The target is a STAS domain-containing protein from Roseobacteraceae.

Target sequence: MSDMTAPKGKAAGTPIKLAERLDFAASESLAAAIGDRRGAALQLNAGNVRFISALSAEILMRARSEWQADGLGFGVVEPSTDFLQGLALLGIPENGLIREDVE

Starting binder sequence: SDFLEIIKDPGFKEIFKDYPILEIAIYIEFIQNTDDEKKKEFYFKEAMKTLKKNKKSLRKPFGENLSDEELEESVKSFLKN

A model of the two together, with the target as the first chain:
Amino acid sequence: MSDMTAPKGKAAGTPIKLAERLDFAASESLAAAIGDRRGAALQLNAGNVRFISALSAEILMRARSEWQADGLGFGVVEPSTDFLQGLALLGIPENGLIREDVE
Amino acid sequence: SDFLEIIKDPGFKEIFKDYPILEIAIYIEFIQNTDDEKKKEFYFKEAMKTLKKNKKSLRKPFGENLSDEELEESVKSFLKN
Repeated sequence: MSDMTAPKGKAAGTPIKLAERLDFAASESLAAAIGDRRGAALQLNAGNVRFISALSAEILMRARSEWQADGLGFGVVEPSTDFLQGLALLGIPENGLIREDVE
Repeated sequence: SDFLEIIKDPGFKEIFKDYPILEIAIYIEFIQNTDDEKKKEFYFKEAMKTLKKNKKSLRKPFGENLSDEELEESVKSFLKN
């Protein structure tokens, strides 16, 4: 018997690969892509991210909160150094958004 | 393009209660992306209210050794550009 059972809800689909530039102009498309996955566990692949705007970061923070309220897994995987640095500049600690145990 | 609806959303304020740097950065982005001078003035005033409530946290990105006046001027400079 294993206590490592995945969280309740549908299994995550293919991770959403985040764009290189999550700038202000990209924020609406980001929100839409995340919203289309509501109802299932979600992984975001941040390996290609080279820049993140404050509004895009808010969208990720809001999504994390919404998924947690739904009892579904939410995580950012393979975060690039630039992604982590962008969050740090915005005052968002690594443990405030990134879940390393979603696999 | 009417960012006032985003600011009025209670969820917006709830997420940012512990992240004042993020909140200030969003107001800067709104100012940079609107032509409406009345809205810019509103965003500027909201940003300054957050700054005055959270000066300790906001010194990191602008300079740990700044006086209050220097910190406000640095933020105002970002808000104008």

All structures and binding effects described here are computed predictions, not experimental measurements.

What does Ile21→Leu + Phe78→His do to the binder, where Ile21 rests on target Leu90 and Phe78 has no lasting contact? The pair is predicted to strengthen binding, and both edits are kept. Leu21 reaches target Gly91 as well as Leu90, while His78 lies against target Leu89 and hydrogen-bonds to its backbone, which phenylalanine's side chain cannot do. Either gain could be responsible.

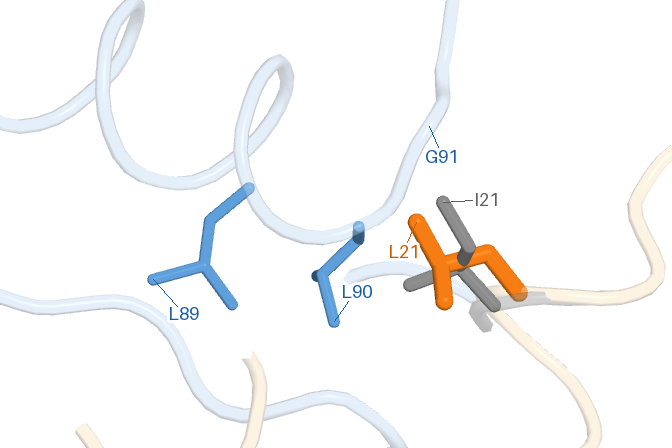
Ile21→Leu near target Leu89, Leu90 and Gly91, with the old side chain gray, the new one orange and target residues blue. Dashes in these pictures mark polar contacts in a single prediction; the text counts only contacts that most of the models share.

How does Ser1→Ile + Ile15→Val fare, given that Ser1 has no steady partner and Ile15 touches target Met61 and Arg62? It scores below the best design so far. Ile1 finds target Phe24, but the shorter Val15 loses Met61, which may outweigh that gain.

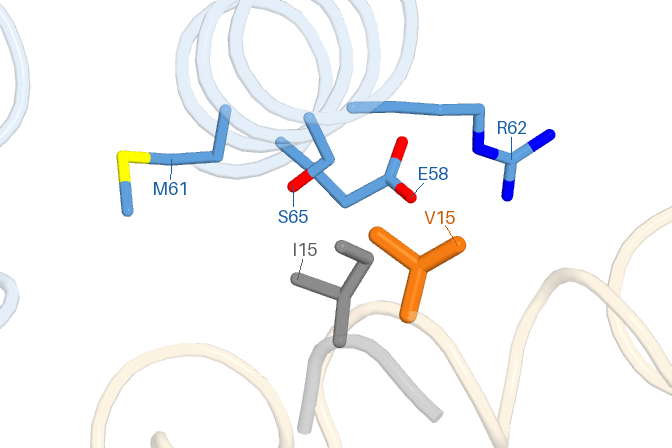
Ile15→Val beside target Met61 and Arg62.

What about Phe3→Leu + Gly11→Lys + Leu21→Thr? Phe3 meets target Phe24, Gly11 grazes target Arg62, and Leu21 covers target Leu90 and Gly91. Predicted affinity is lower. Leu3 and Lys11 keep similar contacts, but the small, polar Thr21 misses Gly91, and binder His78 loses its hydrogen bond. A looser hold on this patch is a plausible cause.

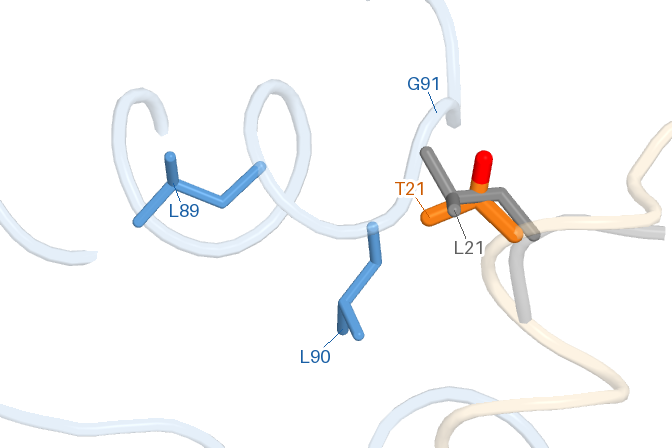
Leu21→Thr beside target Leu89, Leu90 and Gly91.

What follows from Glu29→Asp + Leu79→Gly? Glu29, in the binder's third helix, touches target Phe24 and Ala54 and hydrogen-bonds to the backbone of Ala54 and Leu55; Leu79 brushes target Leu89. The change is computed to be strongly unfavorable. Asp29 retains the hydrogen bonds but no longer packs against Ala54. Its shorter reach may strain the fit, or glycine may destabilize the fifth helix.

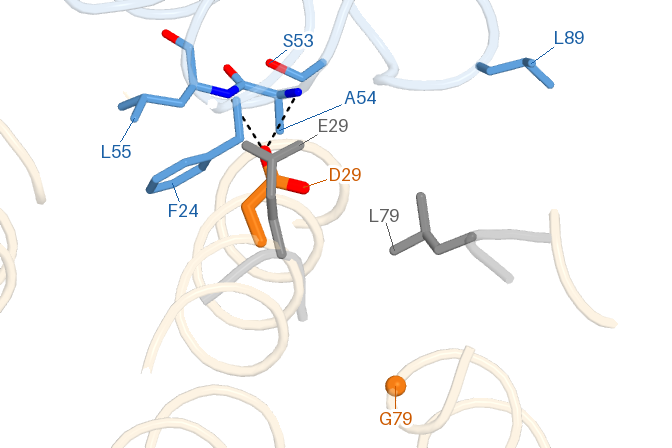
Glu29→Asp + Leu79→Gly with target Phe24, Ala54, Leu55 and Leu89.

How does Phe3→Met + Glu5→Lys + Gly11→Glu + Asn33→Gln compare? Phe3 and Asn33 contact target Phe24, Glu5 has no regular partner, and Gly11 skims target Arg62. Predicted affinity is essentially unchanged, and the edits are not kept. Met3 and Gln33 both still meet Phe24, suggesting some freedom around that ring.

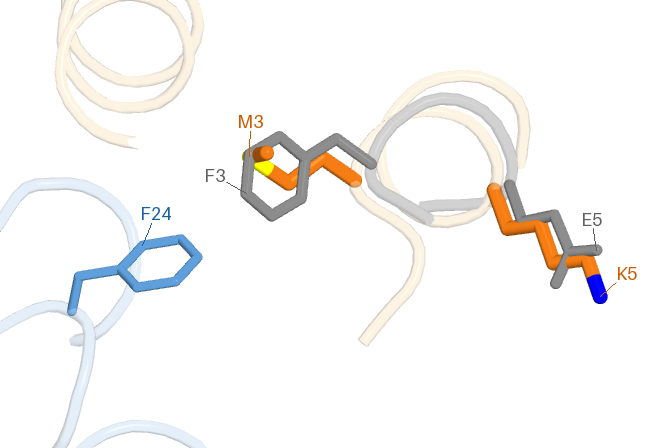
Phe3→Met + Glu5→Lys with target Phe24.

What happens with Leu21→Met + Leu22→Tyr + Glu29→Tyr? Leu21 adjoins target Leu90 and Gly91. Leu22 nestles among target Ala54, Leu90 and Ile92, with a backbone hydrogen bond to Leu90, and Glu29 holds the target backbone at Ala54 and Leu55. The candidate scores far below the best design so far, with no reliable placement on the target. Bulky tyrosines may fit poorly at these closely engaged positions.

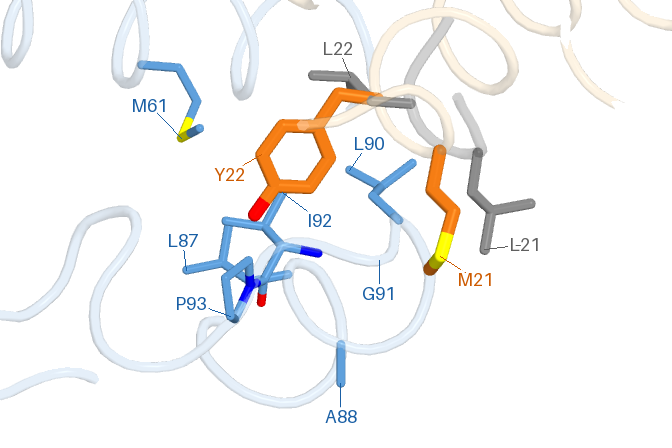
Leu22→Tyr + Leu21→Met, overlaid on the earlier pose, near target Leu90, Gly91 and Ile92.

What comes of Ala25→Glu + Glu29→Lys, where Ala25 lightly touches target Ala54 and Leu90 and Glu29 bonds to the target backbone? Predicted affinity is much lower, and the bound arrangement is uncertain. Backbone NH groups at the start of a helix, where target Ala54 and Leu55 sit, suit a carboxylate. Lysine cannot accept their hydrogen bonds, and Glu25 may add a charge beside nonpolar surface.

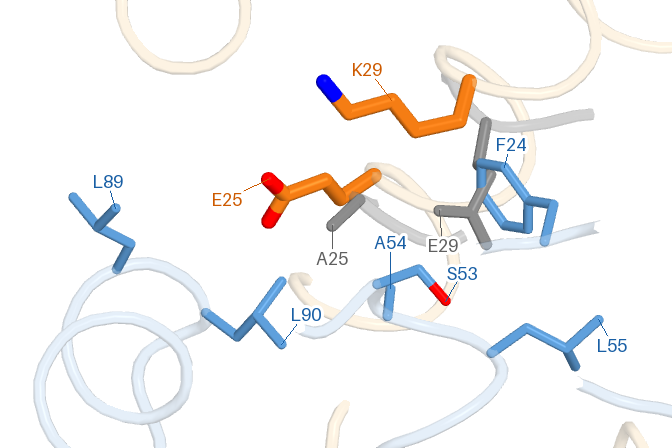
Glu29→Lys + Ala25→Glu with target Ala54, Leu55 and Leu90.

Where does Phe3→Ile + Ile26→Thr + Ile28→Val + His78→Tyr lead? Ile26 spans target Ala54, Leu55 and Glu58, Phe3 and His78 meet target Phe24 and Leu89 respectively, and Ile28 makes no steady contact. The candidate underperforms in silico. Ile3 and Tyr78 preserve their predecessors' contacts, but Thr26 only grazes Ala54 and Leu55. Its hydroxyl may be ill suited to that nonpolar surface.

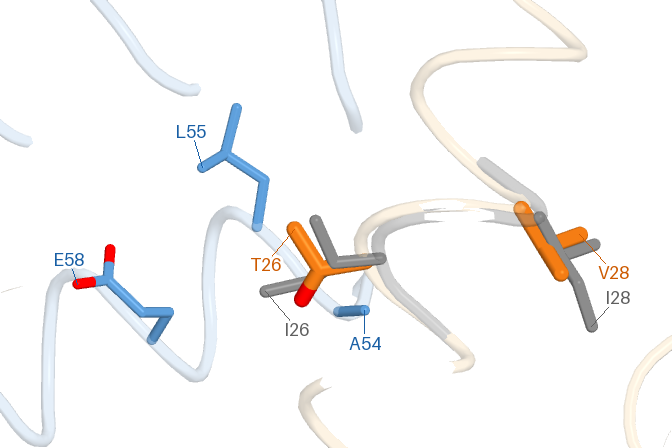
Ile26→Thr + Ile28→Val near target Ala54, Leu55 and Glu58.

What is the effect of Asn33→Val + His78→Tyr, replacing partners of target Phe24 and Leu89? It is predicted to weaken binding. Both new residues touch the same partners, but this time Tyr78 lacks the backbone hydrogen bond. That loss may matter, as may valine's modest tendency to form helices.

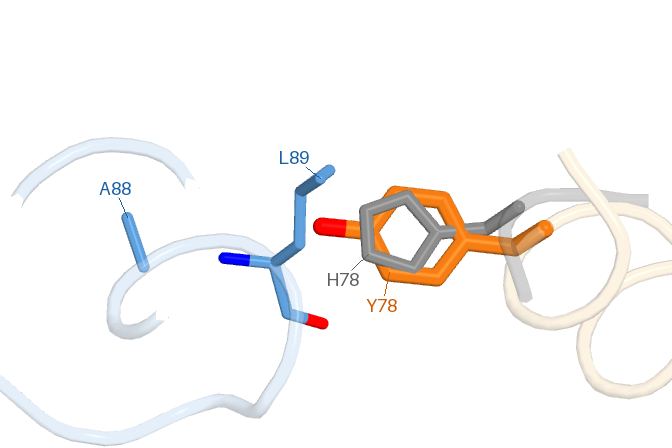
His78→Tyr beside target Ala88 and Leu89.

How does the interface respond to Phe12→Tyr + Phe16→Ala + Leu22→Asp + Asn33→Met? Phe12 skims target Glu58 and Arg62, Phe16 leans on that Glu58, Leu22 sits among target Ala54, Leu90 and Ile92, and Asn33 meets target Phe24. The set is computed to be highly unfavorable. The binder docks differently, with Asp22 disengaged, Tyr12 on target Leu55 and Met33 on target Gln85 and Leu89. The cost of burying a charge in leucine's place probably contributes.

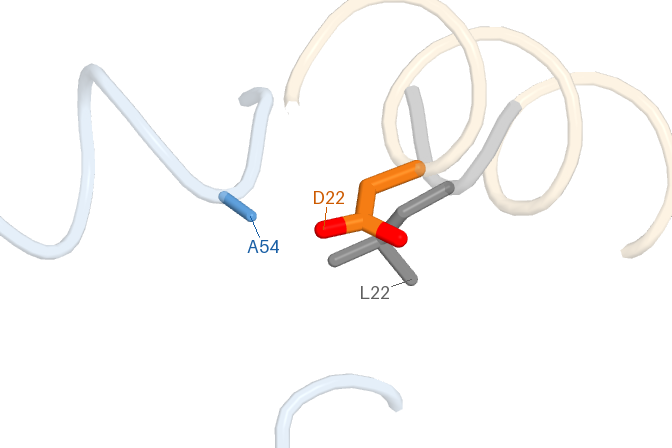
Leu22→Asp near target Ala54, with the old binder overlaid on the new pose.

What might Asn33→Ser + Leu79→Ile do, with Asn33 against target Phe24 and Leu79 just reaching target Leu89? Predicted affinity is lower. Ser33 still meets Phe24 and Ile79 has no lasting contact; such small differences do not explain the result.

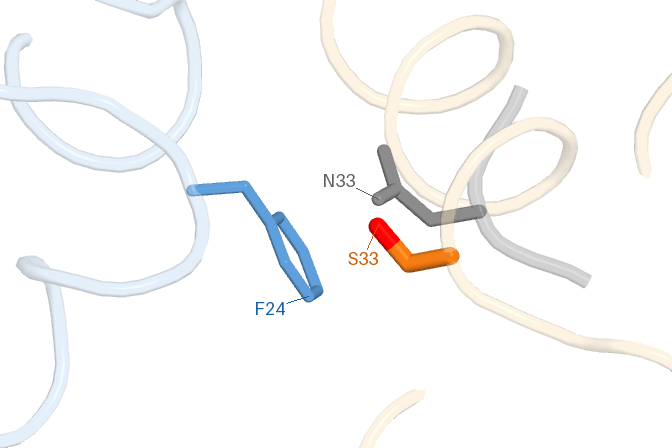
Asn33→Ser beside target Phe24.

How about Ile15→Leu + Leu21→Phe + Gln32→His + His78→Tyr? Ile15 touches target Met61 and Arg62, Leu21 and His78 together cover target Leu89 to Gly91, and Gln32 has no steady partner. This scores below the best design so far. On the target, Leu15 trades Arg62 for Glu58 and Phe21 trades Gly91 for Leu89, while Tyr78 loses contact. The ring at position 21 may be displacing residue 78.

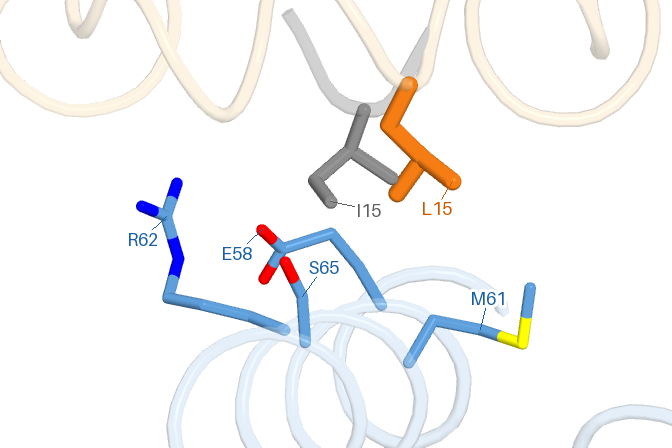
Ile15→Leu among target Glu58, Met61 and Arg62.

What results from Phe12→Asn + Ala25→Leu + Glu29→Ser? Phe12 and Ala25 make only glancing contacts, whereas Glu29 bonds to target Ala54 and Leu55. The edits are predicted to weaken binding. Ser29 touches target Phe24 but makes neither bond, the binder shifts, and its Leu22 and His78 lose their hydrogen bonds too. Serine is probably too short to anchor the helix.

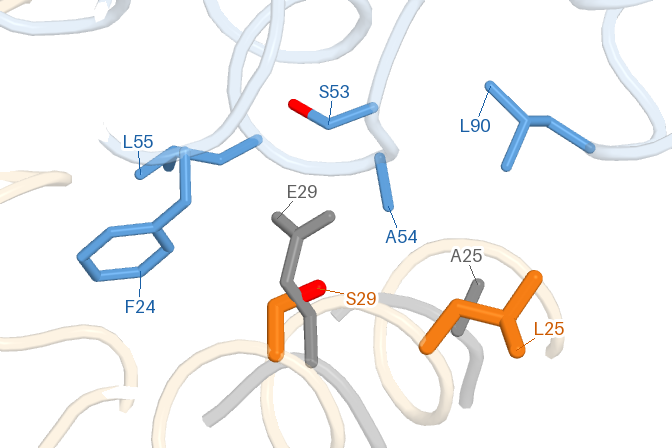
Glu29→Ser + Ala25→Leu with target Phe24, Ala54, Leu55 and Leu90.

What would Phe12→Glu + Phe16→Tyr + Glu29→Met + Asn33→Leu bring? Both phenylalanines lie near target Glu58, while Asn33 and the backbone-bonding Glu29 touch target Phe24. In silico, the candidate underperforms. Glu12 forms a salt bridge with target Arg62 and Tyr16 a hydrogen bond with target Glu58, but Met29 lacks glutamate's bonds and the binder shifts. The new polar contacts apparently do not make up for that.

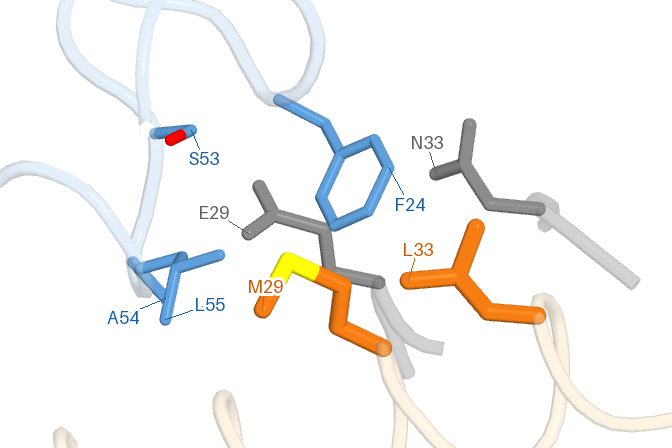
Glu29→Met + Asn33→Leu near target Phe24, Ala54 and Leu55.

How does Ile26→His + Glu29→Val + Phe30→Val turn out, on the helix face that covers target Phe24, Ala54, Leu55 and Glu58? Predicted affinity is far lower. His26 only brushes target Glu58, Val29 scarcely reaches target Phe24, and Val30 has no steady partner. Losing packing and hydrogen bonds together is the likely cause.

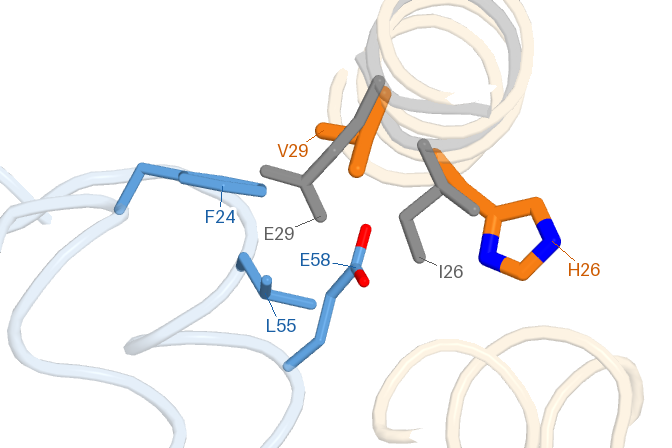
Glu29→Val + Ile26→His near target Phe24, Leu55 and Glu58, with the old binder overlaid on the new pose.

What of Ile15→Tyr + His78→Leu, where Ile15 lies on target Met61 and Arg62 and His78 bonds to target Leu89? The pair is computed to be unfavorable. Tyr15 gains a hydrogen bond to the backbone of Met61 but leaves Arg62, and Leu78 lets go of Leu89. The losses seem to exceed the gain.

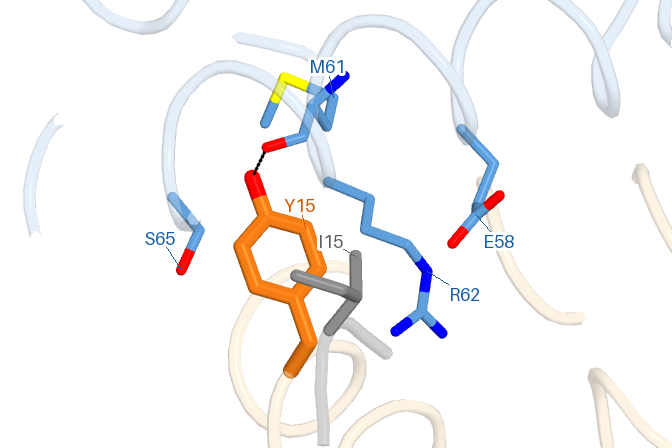
Ile15→Tyr beside target Met61 and Arg62.

What does Gly11→Glu + Phe16→Leu + Lys45→Asn change? Gly11 grazes target Arg62, Phe16 rests on target Glu58, and Lys45 has no regular contact. The candidate scores far above the best design so far and replaces it. The contacts do not show why: Leu16 still meets Glu58, Asn45 stays unengaged, and Glu11 even approaches a like charge, target Glu66. Replacing glycine might steady the second helix, though Gly11→Glu brought no net gain in its earlier combination.

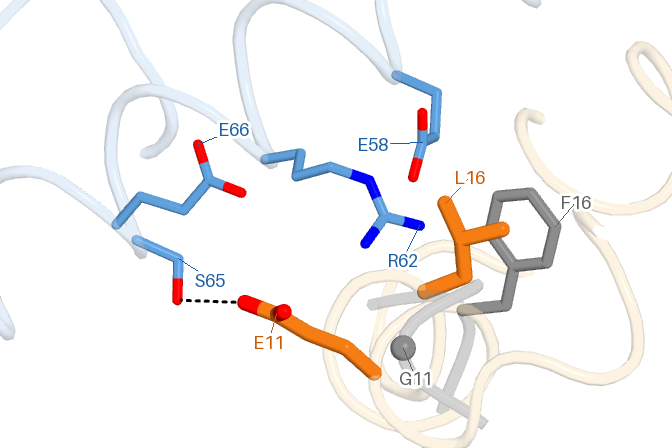
Gly11→Glu + Phe16→Leu with target Glu58, Arg62 and Glu66.

How does this design take Tyr19→Leu + Leu21→Tyr + Ile26→Lys? The loop residue Tyr19 touches target Met61 and Pro93, Leu21 meets target Leu90, and Ile26 spans target Ala54, Leu55 and Glu58. The edits are predicted to weaken binding greatly, and no dependable complex emerges. Burying lysine's charge could be costly, as could removing the ring at position 19 or adding one at 21.

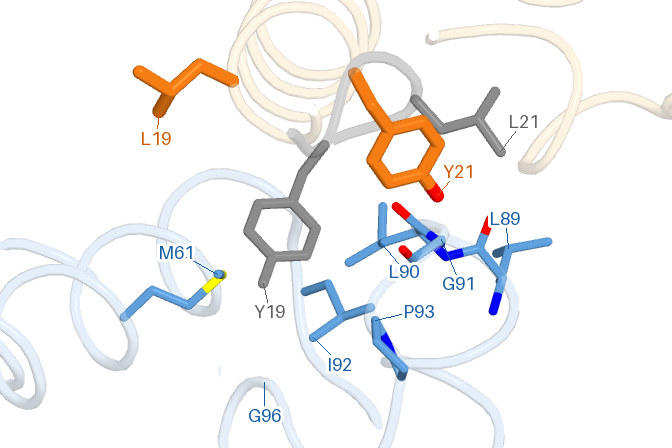
Tyr19→Leu + Leu21→Tyr, overlaid on the earlier pose, near target Met61, Leu90 and Pro93.

What happens with Phe3→Met + Ile15→Val + Ile26→Val + Lys80→Leu? Phe3 contacts target Phe24, Ile15 target Met61 and Arg62, and Ile26 target Ala54, Leu55 and Glu58; Lys80 has no steady partner. Predicted affinity is higher, and the edits are kept. Met3 retains Phe24, Val15 this time holds both partners, and Val26 keeps only Ala54. Binder Glu29 gains a hydrogen bond to target Ser53, perhaps because a smaller neighbor lets it settle differently, but no single edit can be credited.

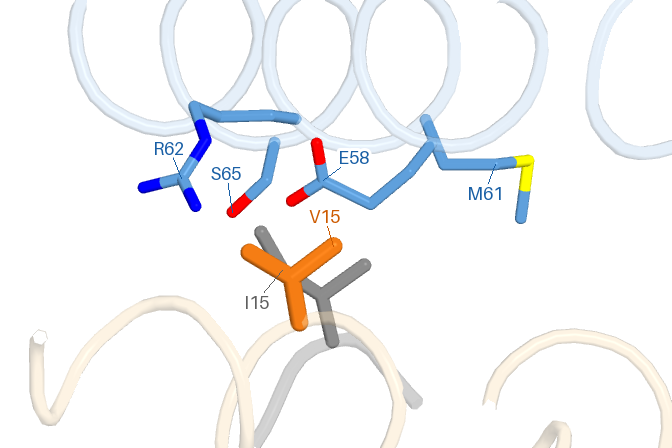
Ile15→Val among target Glu58, Met61, Arg62 and Ser65.

That candidate is the best overall and scores far above the start. It carries Phe3→Met + Gly11→Glu + Ile15→Val + Phe16→Leu + Ile21→Leu + Ile26→Val + Lys45→Asn + Phe78→His + Lys80→Leu.

Final binder sequence: SDMLEIIKDPEFKEVLKDYPLLEIAVYIEFIQNTDDEKKKEFYFNEAMKTLKKNKKSLRKPFGENLSDEELEESVKSHLLN

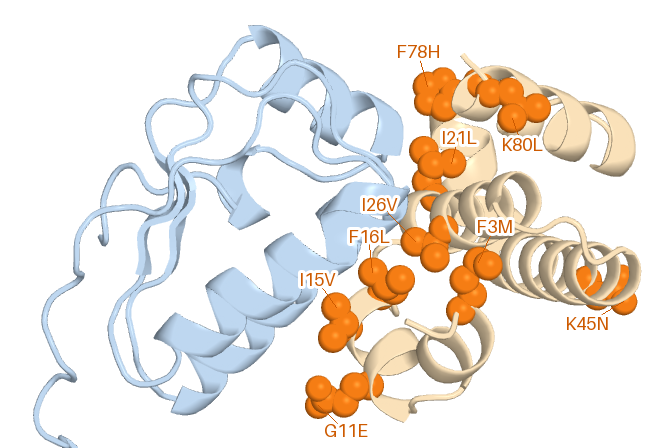
The final complex, with the target pale blue, the binder pale orange and side chains that differ from the start as orange spheres.

The predictions favor a binder anchored by glutamate at position 29, hydrogen-bonded to target Ser53 and the backbone of Ala54 and Leu55. Every candidate that replaced it scored lower, although each carried other edits too. They also favor leucine at 22 among target Ala54, Leu90 and Ile92, leucine at 21 on target Leu90, and histidine at 78 bonding to the backbone of target Leu89.

Around these, the favored side chains are mostly nonpolar or aromatic: valine or isoleucine at 26 over target Ala54 and at 15 over target Met61 and Arg62, Phe12 and Leu16 against target Glu58, and Tyr19 on target Met61 and Pro93, with a hydrogen bond to target Arg64. Binder Met3, Phe30 and Asn33 surround target Phe24.

The predictions disfavor combinations that put charged or polar side chains at binder positions 22 or 26, place aromatic rings at 21 or 22, or give up the hydrogen bonds of Glu29 and His78 in exchange for new polar contacts elsewhere.